User: How does an antibody grip a surface crowded with acids and lysines, with few hydrophobic footholds? That is the problem at this site on a DUF296 domain-containing protein from a candidate division WOR-3 bacterium.

Target: MEIKKINSELFFIRLEKNEEIINSLKDFATKNKIKGAFFWGIGAGKDFLIGYYDLKKKKYLKRKIKKECEIVSFLGNISHGKNEIFVHTHIIIADKNFKIFGGHLFSAFVSVTLEIFLSKIKIKLKRQPFPEIGLNLITFKKYHQ

Starting Fv: VH: EVQLVESGGGLVQPGGSLRLSCAASGFTLSDYIMHWVRQAPGKGLEWVASIFPIKDYTSYADSVKGRFTISADTSKNTAYLQMNSLRAEDTAVYYCAREFSNGLAYWGQGTLVTVSS VL: DIQMTQSPSSLSASVGDRVTITCRASQSIYSSLAWYQQKPGKAPKLLIYSASSLDSGVPSRFSGSRSGTDFTLTISSLQPEDFATYYCQQRYTTRATFGQGTKVEIK

Reply: It has to replace the water around those charges with suitable partners. Every structure and outcome here is a model's prediction, and none is measured. Numbering is sequential along each chain. Binder residues carry VH or VL, and unmarked ones are the target's. Each step is compared with the reference, the best design so far.

User: What does VH Tyr32Gln + VH Phe52Thr + VH Lys55Gln do?

Reply: The tyrosine rests on Asn23, the phenylalanine covers Glu20, Ser107 and Phe109, and the lysine hydrogen-bonds to Asp47's backbone. Predicted affinity falls sharply. The model cannot place this variant reliably. Losing two aromatic rings may be why, but no swap is isolated.

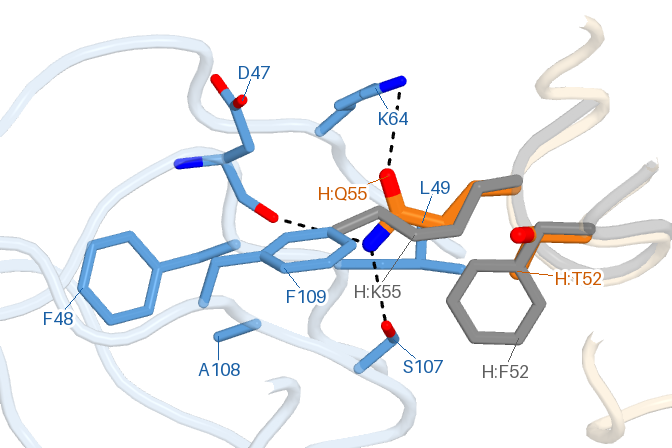
VH Lys55Gln and VH Phe52Thr near Asp47, Ser107 and Phe109, with old side chains gray, new ones orange and target residues blue. Only one of the repeated predictions is pictured each time, with dashes for its possible hydrogen bonds; the text goes by what most predictions agree on, which may be fewer bonds.

User: And VH Tyr57Arg?

Reply: The tyrosine lies against Asp47 and hydrogen-bonds to it. The predicted effect is negative. Arginine forms a salt bridge there, while VL Ser31 loses a hydrogen bond to Glu16. The charge pair may not repay the lost ring contact in this setting.

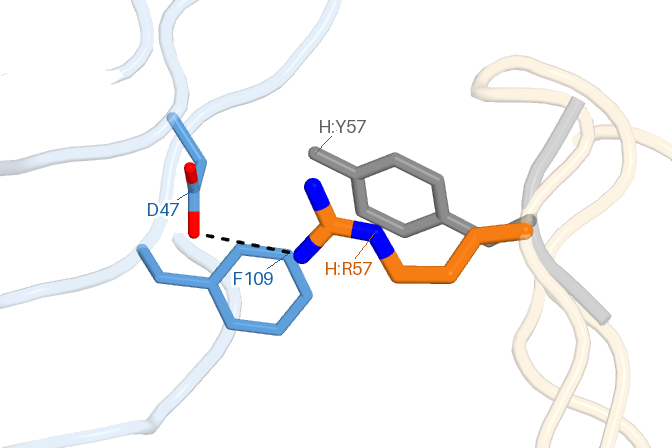
VH Tyr57Arg beside Asp47 and Phe109.

User: What about VL Tyr30Arg + VL Ser56Arg?

Reply: The tyrosine leans on Lys17, and the serine grazes Lys31. Predicted affinity is lower. VL Arg30 pairs with Glu16, but VL Arg56 sits close to Lys33. Either that repulsion or the missing ring could be responsible.

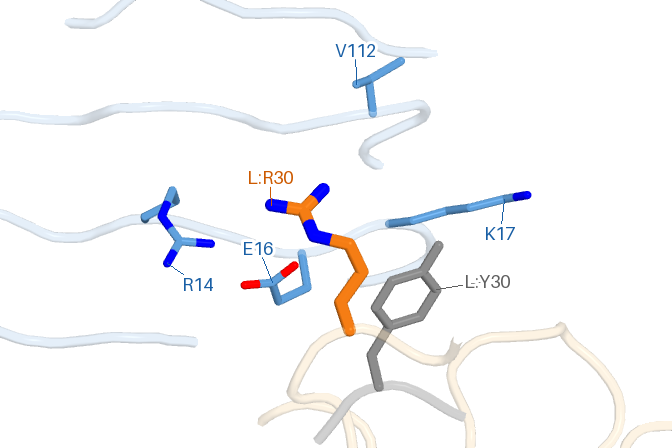
VL Tyr30Arg among Arg14, Glu16, Lys17 and Val112.

User: VH Asp56Gly + VH Tyr57Met + VL Tyr30Phe?

Reply: The aspartate has no stable partner, while the tyrosines meet Asp47 and Lys17 respectively. Predicted affinity is about level, so the starting design remains the reference. Methionine just brushes Phe109. VL Phe30 still lies on Lys17, suggesting that this contact needs no hydroxyl.

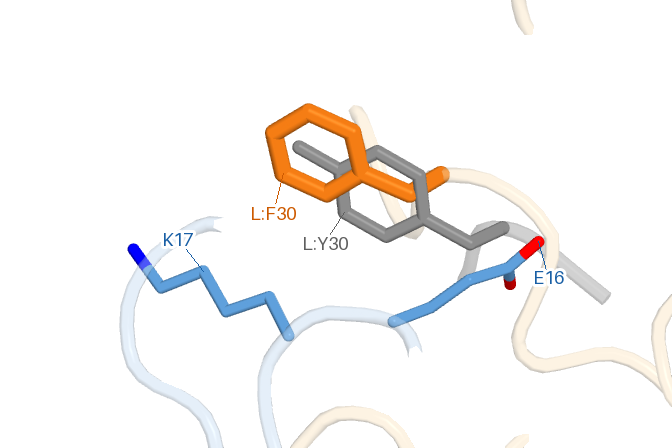
VL Tyr30Phe beside Glu16 and Lys17.

User: How does VH Arg98Tyr + VL Leu54Gln fare?

Reply: The arginine, in CDR-H3, forms a salt bridge with Asp27 on a target helix, and the leucine makes no lasting contact. This is a large predicted loss. No dependable pose emerges, though removing the charge pair is a plausible cause.

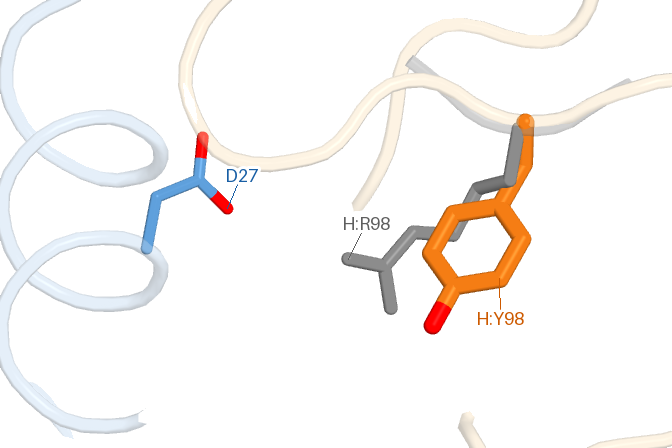
VH Arg98Tyr near Asp27, with the variant overlaid on the reference pose.

User: And VH Thr28His + VH Phe100Gly?

Reply: The threonine skims Glu84, and the phenylalanine lies across Asp27 and Lys31. The variant is far less likely to bind, by the model, and its placement is uncertain. Glycine removes a broad contact and may loosen CDR-H3, but the histidine could also contribute.

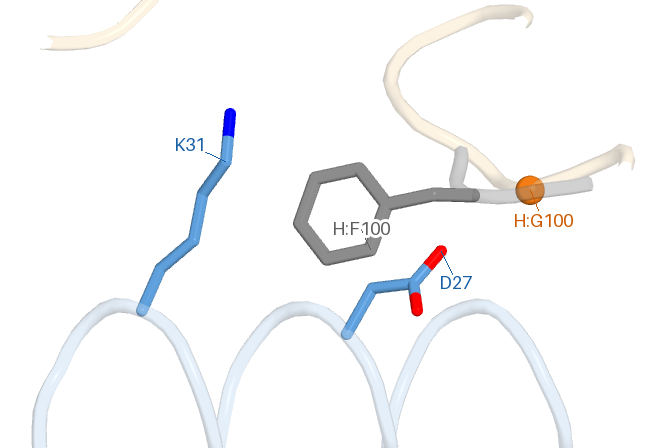
VH Phe100Gly beside Asp27 and Lys31.

User: What does VL Ser53Ile do?

Reply: This CDR-L2 serine has no regular contact with the target. Predicted affinity rises, and the swap enters the reference. Isoleucine lightly touches Met1 and Ile3, so it probably adds a little hydrophobic contact at the edge of the site.

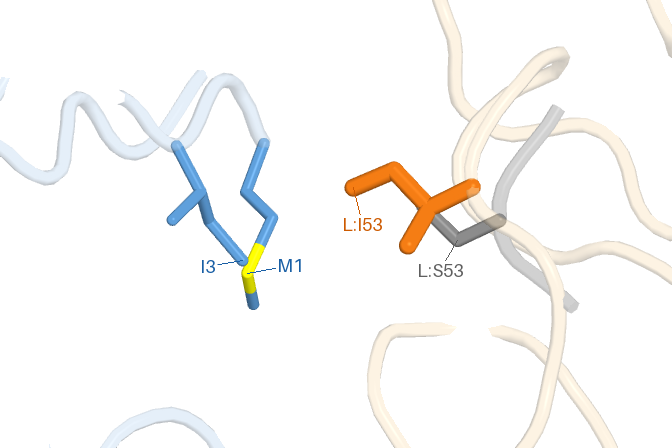
VL Ser53Ile beside Met1 and Ile3.

User: VH Ile33Met + VL Ser31Gln?

Reply: The isoleucine sits against Phe109, and the serine hydrogen-bonds to Glu16 through both backbone and side chain. The predicted effect is strongly negative. Methionine only grazes Asn23, glutamine retains the backbone bond but not the other, and VH Tyr57 leaves Asp47. The longer side chains may disturb a close fit.

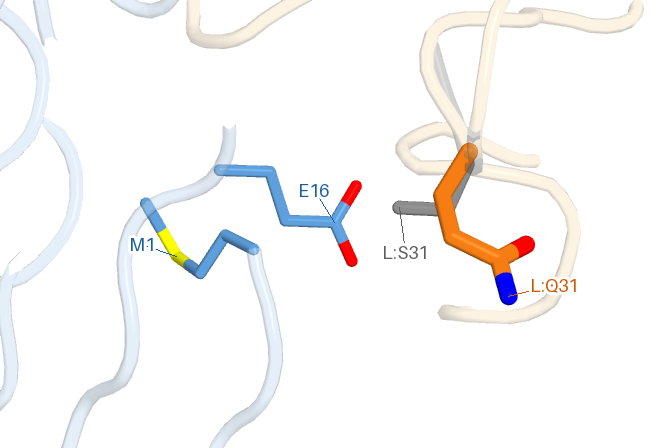
VL Ser31Gln beside Met1 and Glu16.

User: What about VH Phe52His alone?

Reply: In the reference, this CDR-H2 ring covers Glu20 and Phe109. Predicted affinity is much lower. Histidine keeps only Phe109, while VH Ile54 leaves Phe106 and VH Lys55 loses a salt bridge to Asp47. A smaller, more polar ring seems to seat the whole loop less well.

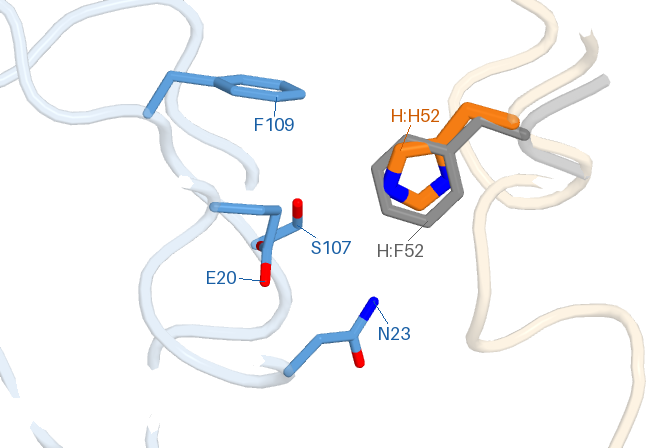
VH Phe52His among Glu20, Asn23, Ser107 and Phe109.

User: And VH Phe52Trp?

Reply: Starting from the same Glu20 and Phe109 contacts, predicted affinity falls, though less steeply. Tryptophan keeps both and adds Ser107, but VH Lys55 and VH Tyr57 lose polar links to Asp47. Its bulk probably displaces its neighbors.

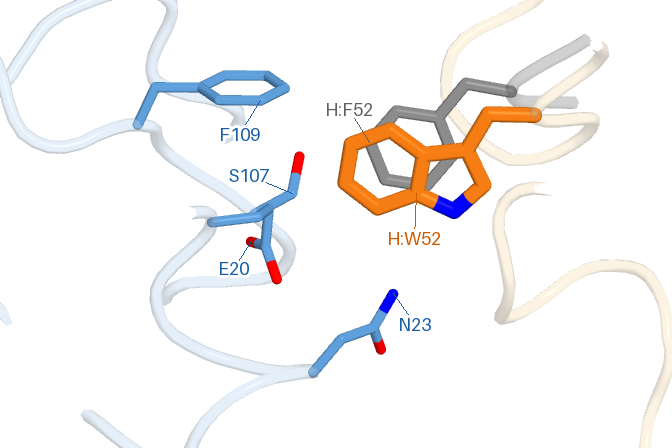
VH Phe52Trp among Glu20, Asn23, Ser107 and Phe109.

User: What happens with VH Lys55Gln + VH Tyr57Arg + VH Asn102Arg?

Reply: The lysine and tyrosine both engage Asp47, while the asparagine hardly reaches Asn18 and Glu19. The result is a predicted gain, and all three swaps carry forward. VH Gln55 hydrogen-bonds with Ser107, Lys64 and Asp47's backbone. VH Arg57 takes over the Asp47 salt bridge and rests on Phe109. VH Arg102 pairs with Glu16 and Glu19 and bonds to Lys17's backbone. Since VH Tyr57Arg alone is a predicted loss on the starting design, the other changes may either suit it or outweigh its cost.

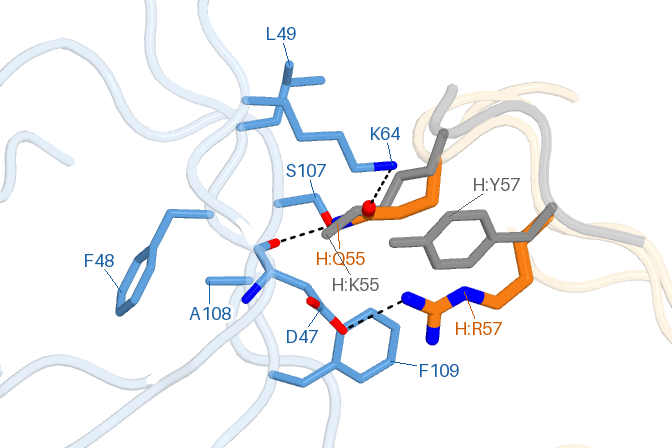
VH Lys55Gln and VH Tyr57Arg near Asp47, Lys64, Ser107 and Phe109.

User: VH Asp31Ser + VL Ser50Val + VL Tyr92Glu?

Reply: The aspartate pairs with Lys26, the serine brushes Met1, and the tyrosine covers Lys17 and Asn18. This variant is less likely to bind, by the model. Valine settles against Met1 and glutamate hydrogen-bonds to Asn18, apparently too little to replace a salt bridge and an aromatic contact.

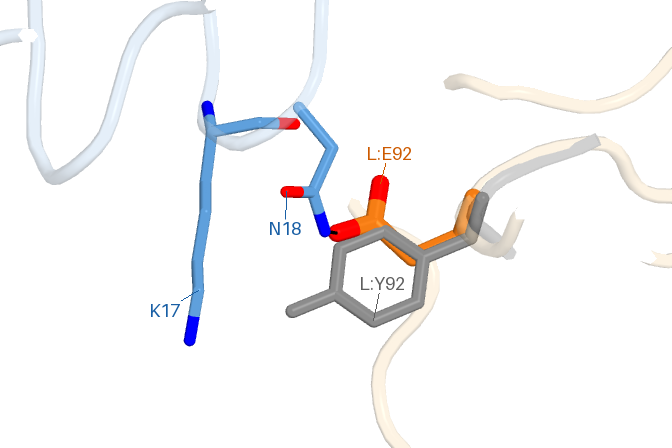
VL Tyr92Glu beside Lys17 and Asn18.

User: What does VH Arg98Ile do?

Reply: In this reference the arginine only just reaches Asp27. The predicted effect is negative. Isoleucine finds no partner, VH Ser101 loses its backbone bond to Asp27, and VH Arg102 parts from Glu16. Arginine may help shape CDR-H3 as well as offering charge.

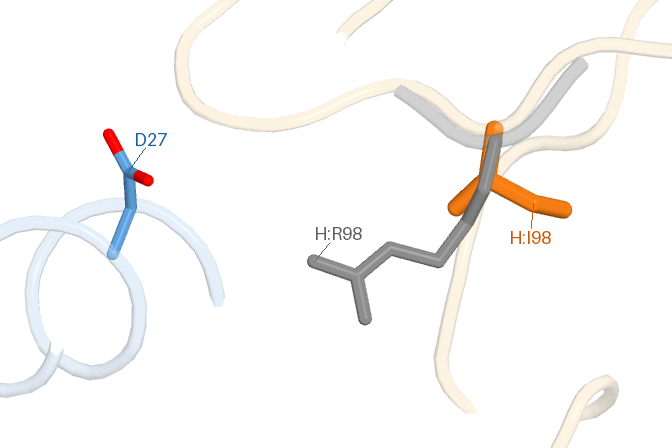
VH Arg98Ile near Asp27.

User: And VH Thr58Ile + VH Ser101Phe + VL Tyr92Phe?

Reply: The threonine has no lasting contact, the serine's backbone bonds to Asp27, and the tyrosine covers Lys17 and Asn18. Predicted affinity is essentially unchanged, and the reference stays. VL Phe92 preserves the tyrosine's contacts, and VH Phe101 nestles among Met1, Asp27, Phe28 and Lys31. However, VH Arg102 loses its Glu19 salt bridge and Lys17 bond, which may cancel any benefit.

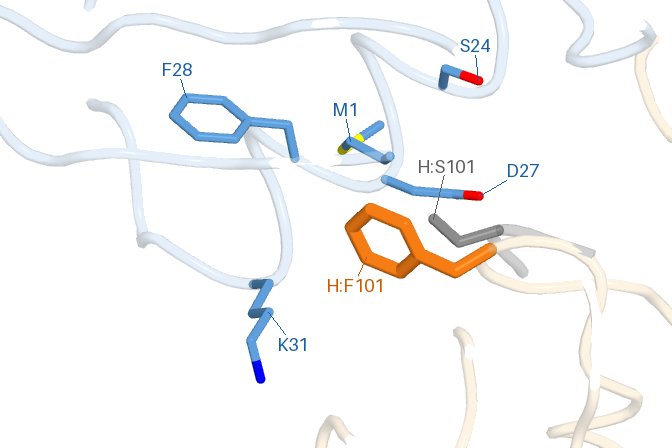
VH Ser101Phe among Met1, Asp27, Phe28 and Lys31.

User: How about VH Arg102Leu + VL Tyr30Arg?

Reply: The arginine bridges Glu16 and Glu19, and the tyrosine lies over Glu16 and Lys17. Predicted affinity is lower. Leucine touches Asn18 and Glu19 without polar bonds, VL Arg30 reaches Val112's backbone, and VL Ser31 loses both bonds to Glu16. A poorer hold on this acidic loop is the likely reason.

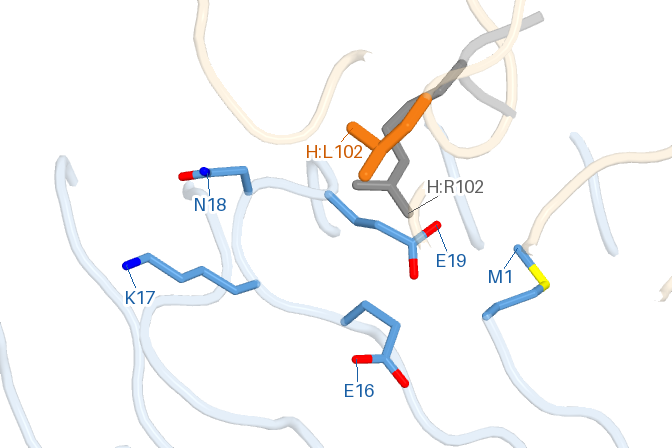
VH Arg102Leu near Glu16, Lys17, Asn18 and Glu19.

User: VH Phe52Met + VL Tyr49Glu?

Reply: The phenylalanine covers Glu20 and Phe109, and the framework tyrosine grazes Lys31. Predicted affinity falls a long way. Methionine keeps both contacts, while glutamate pairs with Lys31 but approaches Asp27. Repulsion between acids, the loss of a rigid ring, or both could explain it.

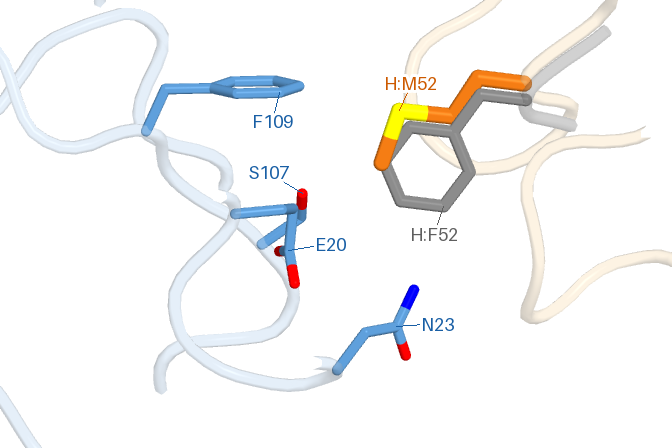
VH Phe52Met among Glu20, Asn23, Ser107 and Phe109.

User: And VH Arg102Gln + VH Ala105Lys?

Reply: The arginine engages Glu16, Lys17 and Glu19, and the alanine has no stable contact. Predicted affinity is higher, making this the reference. Glutamine bonds to Asn18's backbone and rests on Glu19, while lysine finds no steady partner. VL Ser50 gains a bond to Met1's backbone, and VL Ser56 meets Lys31. Better seating or the lysine's longer-range attraction might help, but the contacts do not clearly explain a predicted gain after losing two salt bridges.

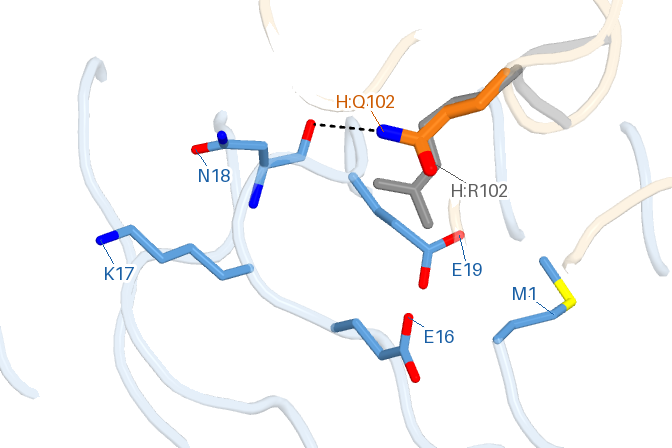
VH Arg102Gln near Glu16, Lys17, Asn18 and Glu19.

User: Which design comes out best overall?

Reply: The current reference: VH: EVQLVESGGGLVQPGGSLRLSCAASGFTLSDYIMHWVRQAPGKGLEWVASIFPIQDRTSYADSVKGRFTISADTSKNTAYLQMNSLRAEDTAVYYCAREFSQGLKYWGQGTLVTVSS VL: DIQMTQSPSSLSASVGDRVTITCRASQSIYSSLAWYQQKPGKAPKLLIYSASILDSGVPSRFSGSRSGTDFTLTISSLQPEDFATYYCQQRYTTRATFGQGTKVEIK

It carries VH Lys55Gln + VH Tyr57Arg + VH Asn102Gln + VH Ala105Lys + VL Ser53Ile. Its predicted affinity is far higher than the starting design's, and the model is confident in its interface.

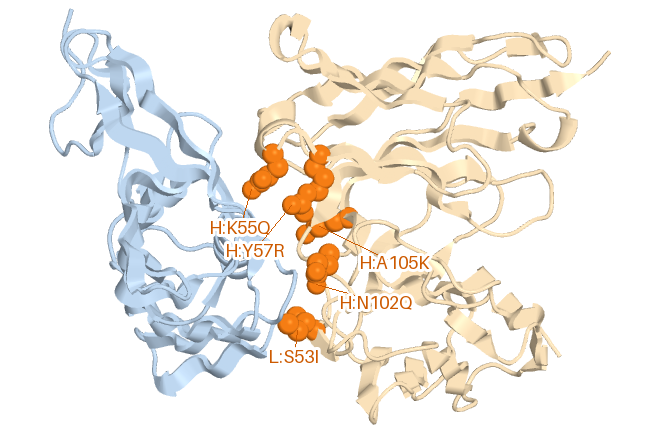
The final complex, with the target pale blue, the binder pale orange and side chains that differ from the start as orange spheres.

User: So what does this target want from a binder?

Reply: The predictions favor well-fitted rings surrounded by polar partners. The clearest case is VH Phe52 against Glu20 and Phe109, where both histidine and tryptophan lower predicted affinity. VH Phe100 on the helix and rings at VL 30 and VL 92 around Lys17 also appear useful, though that evidence comes from combined swaps. A hydrophobic side chain at VL 53 helps near Met1 and Ile3.

Among polar contacts, the model favors VH Arg98 facing Asp27, VH Asp31 facing Lys26, and a small VL Ser31 at Glu16. Around Asp47, it favors VH Gln55 with VH Arg57 as part of a combination. At VH 102, the preferred designs have a long hydrogen-bond donor, which need not be charged.

The predictions argue against trading these rings for charges, or placing a charge beside a like one, as at VL 49 and VL 56. On this mixed surface, a new salt bridge alone is a poor guide to predicted affinity.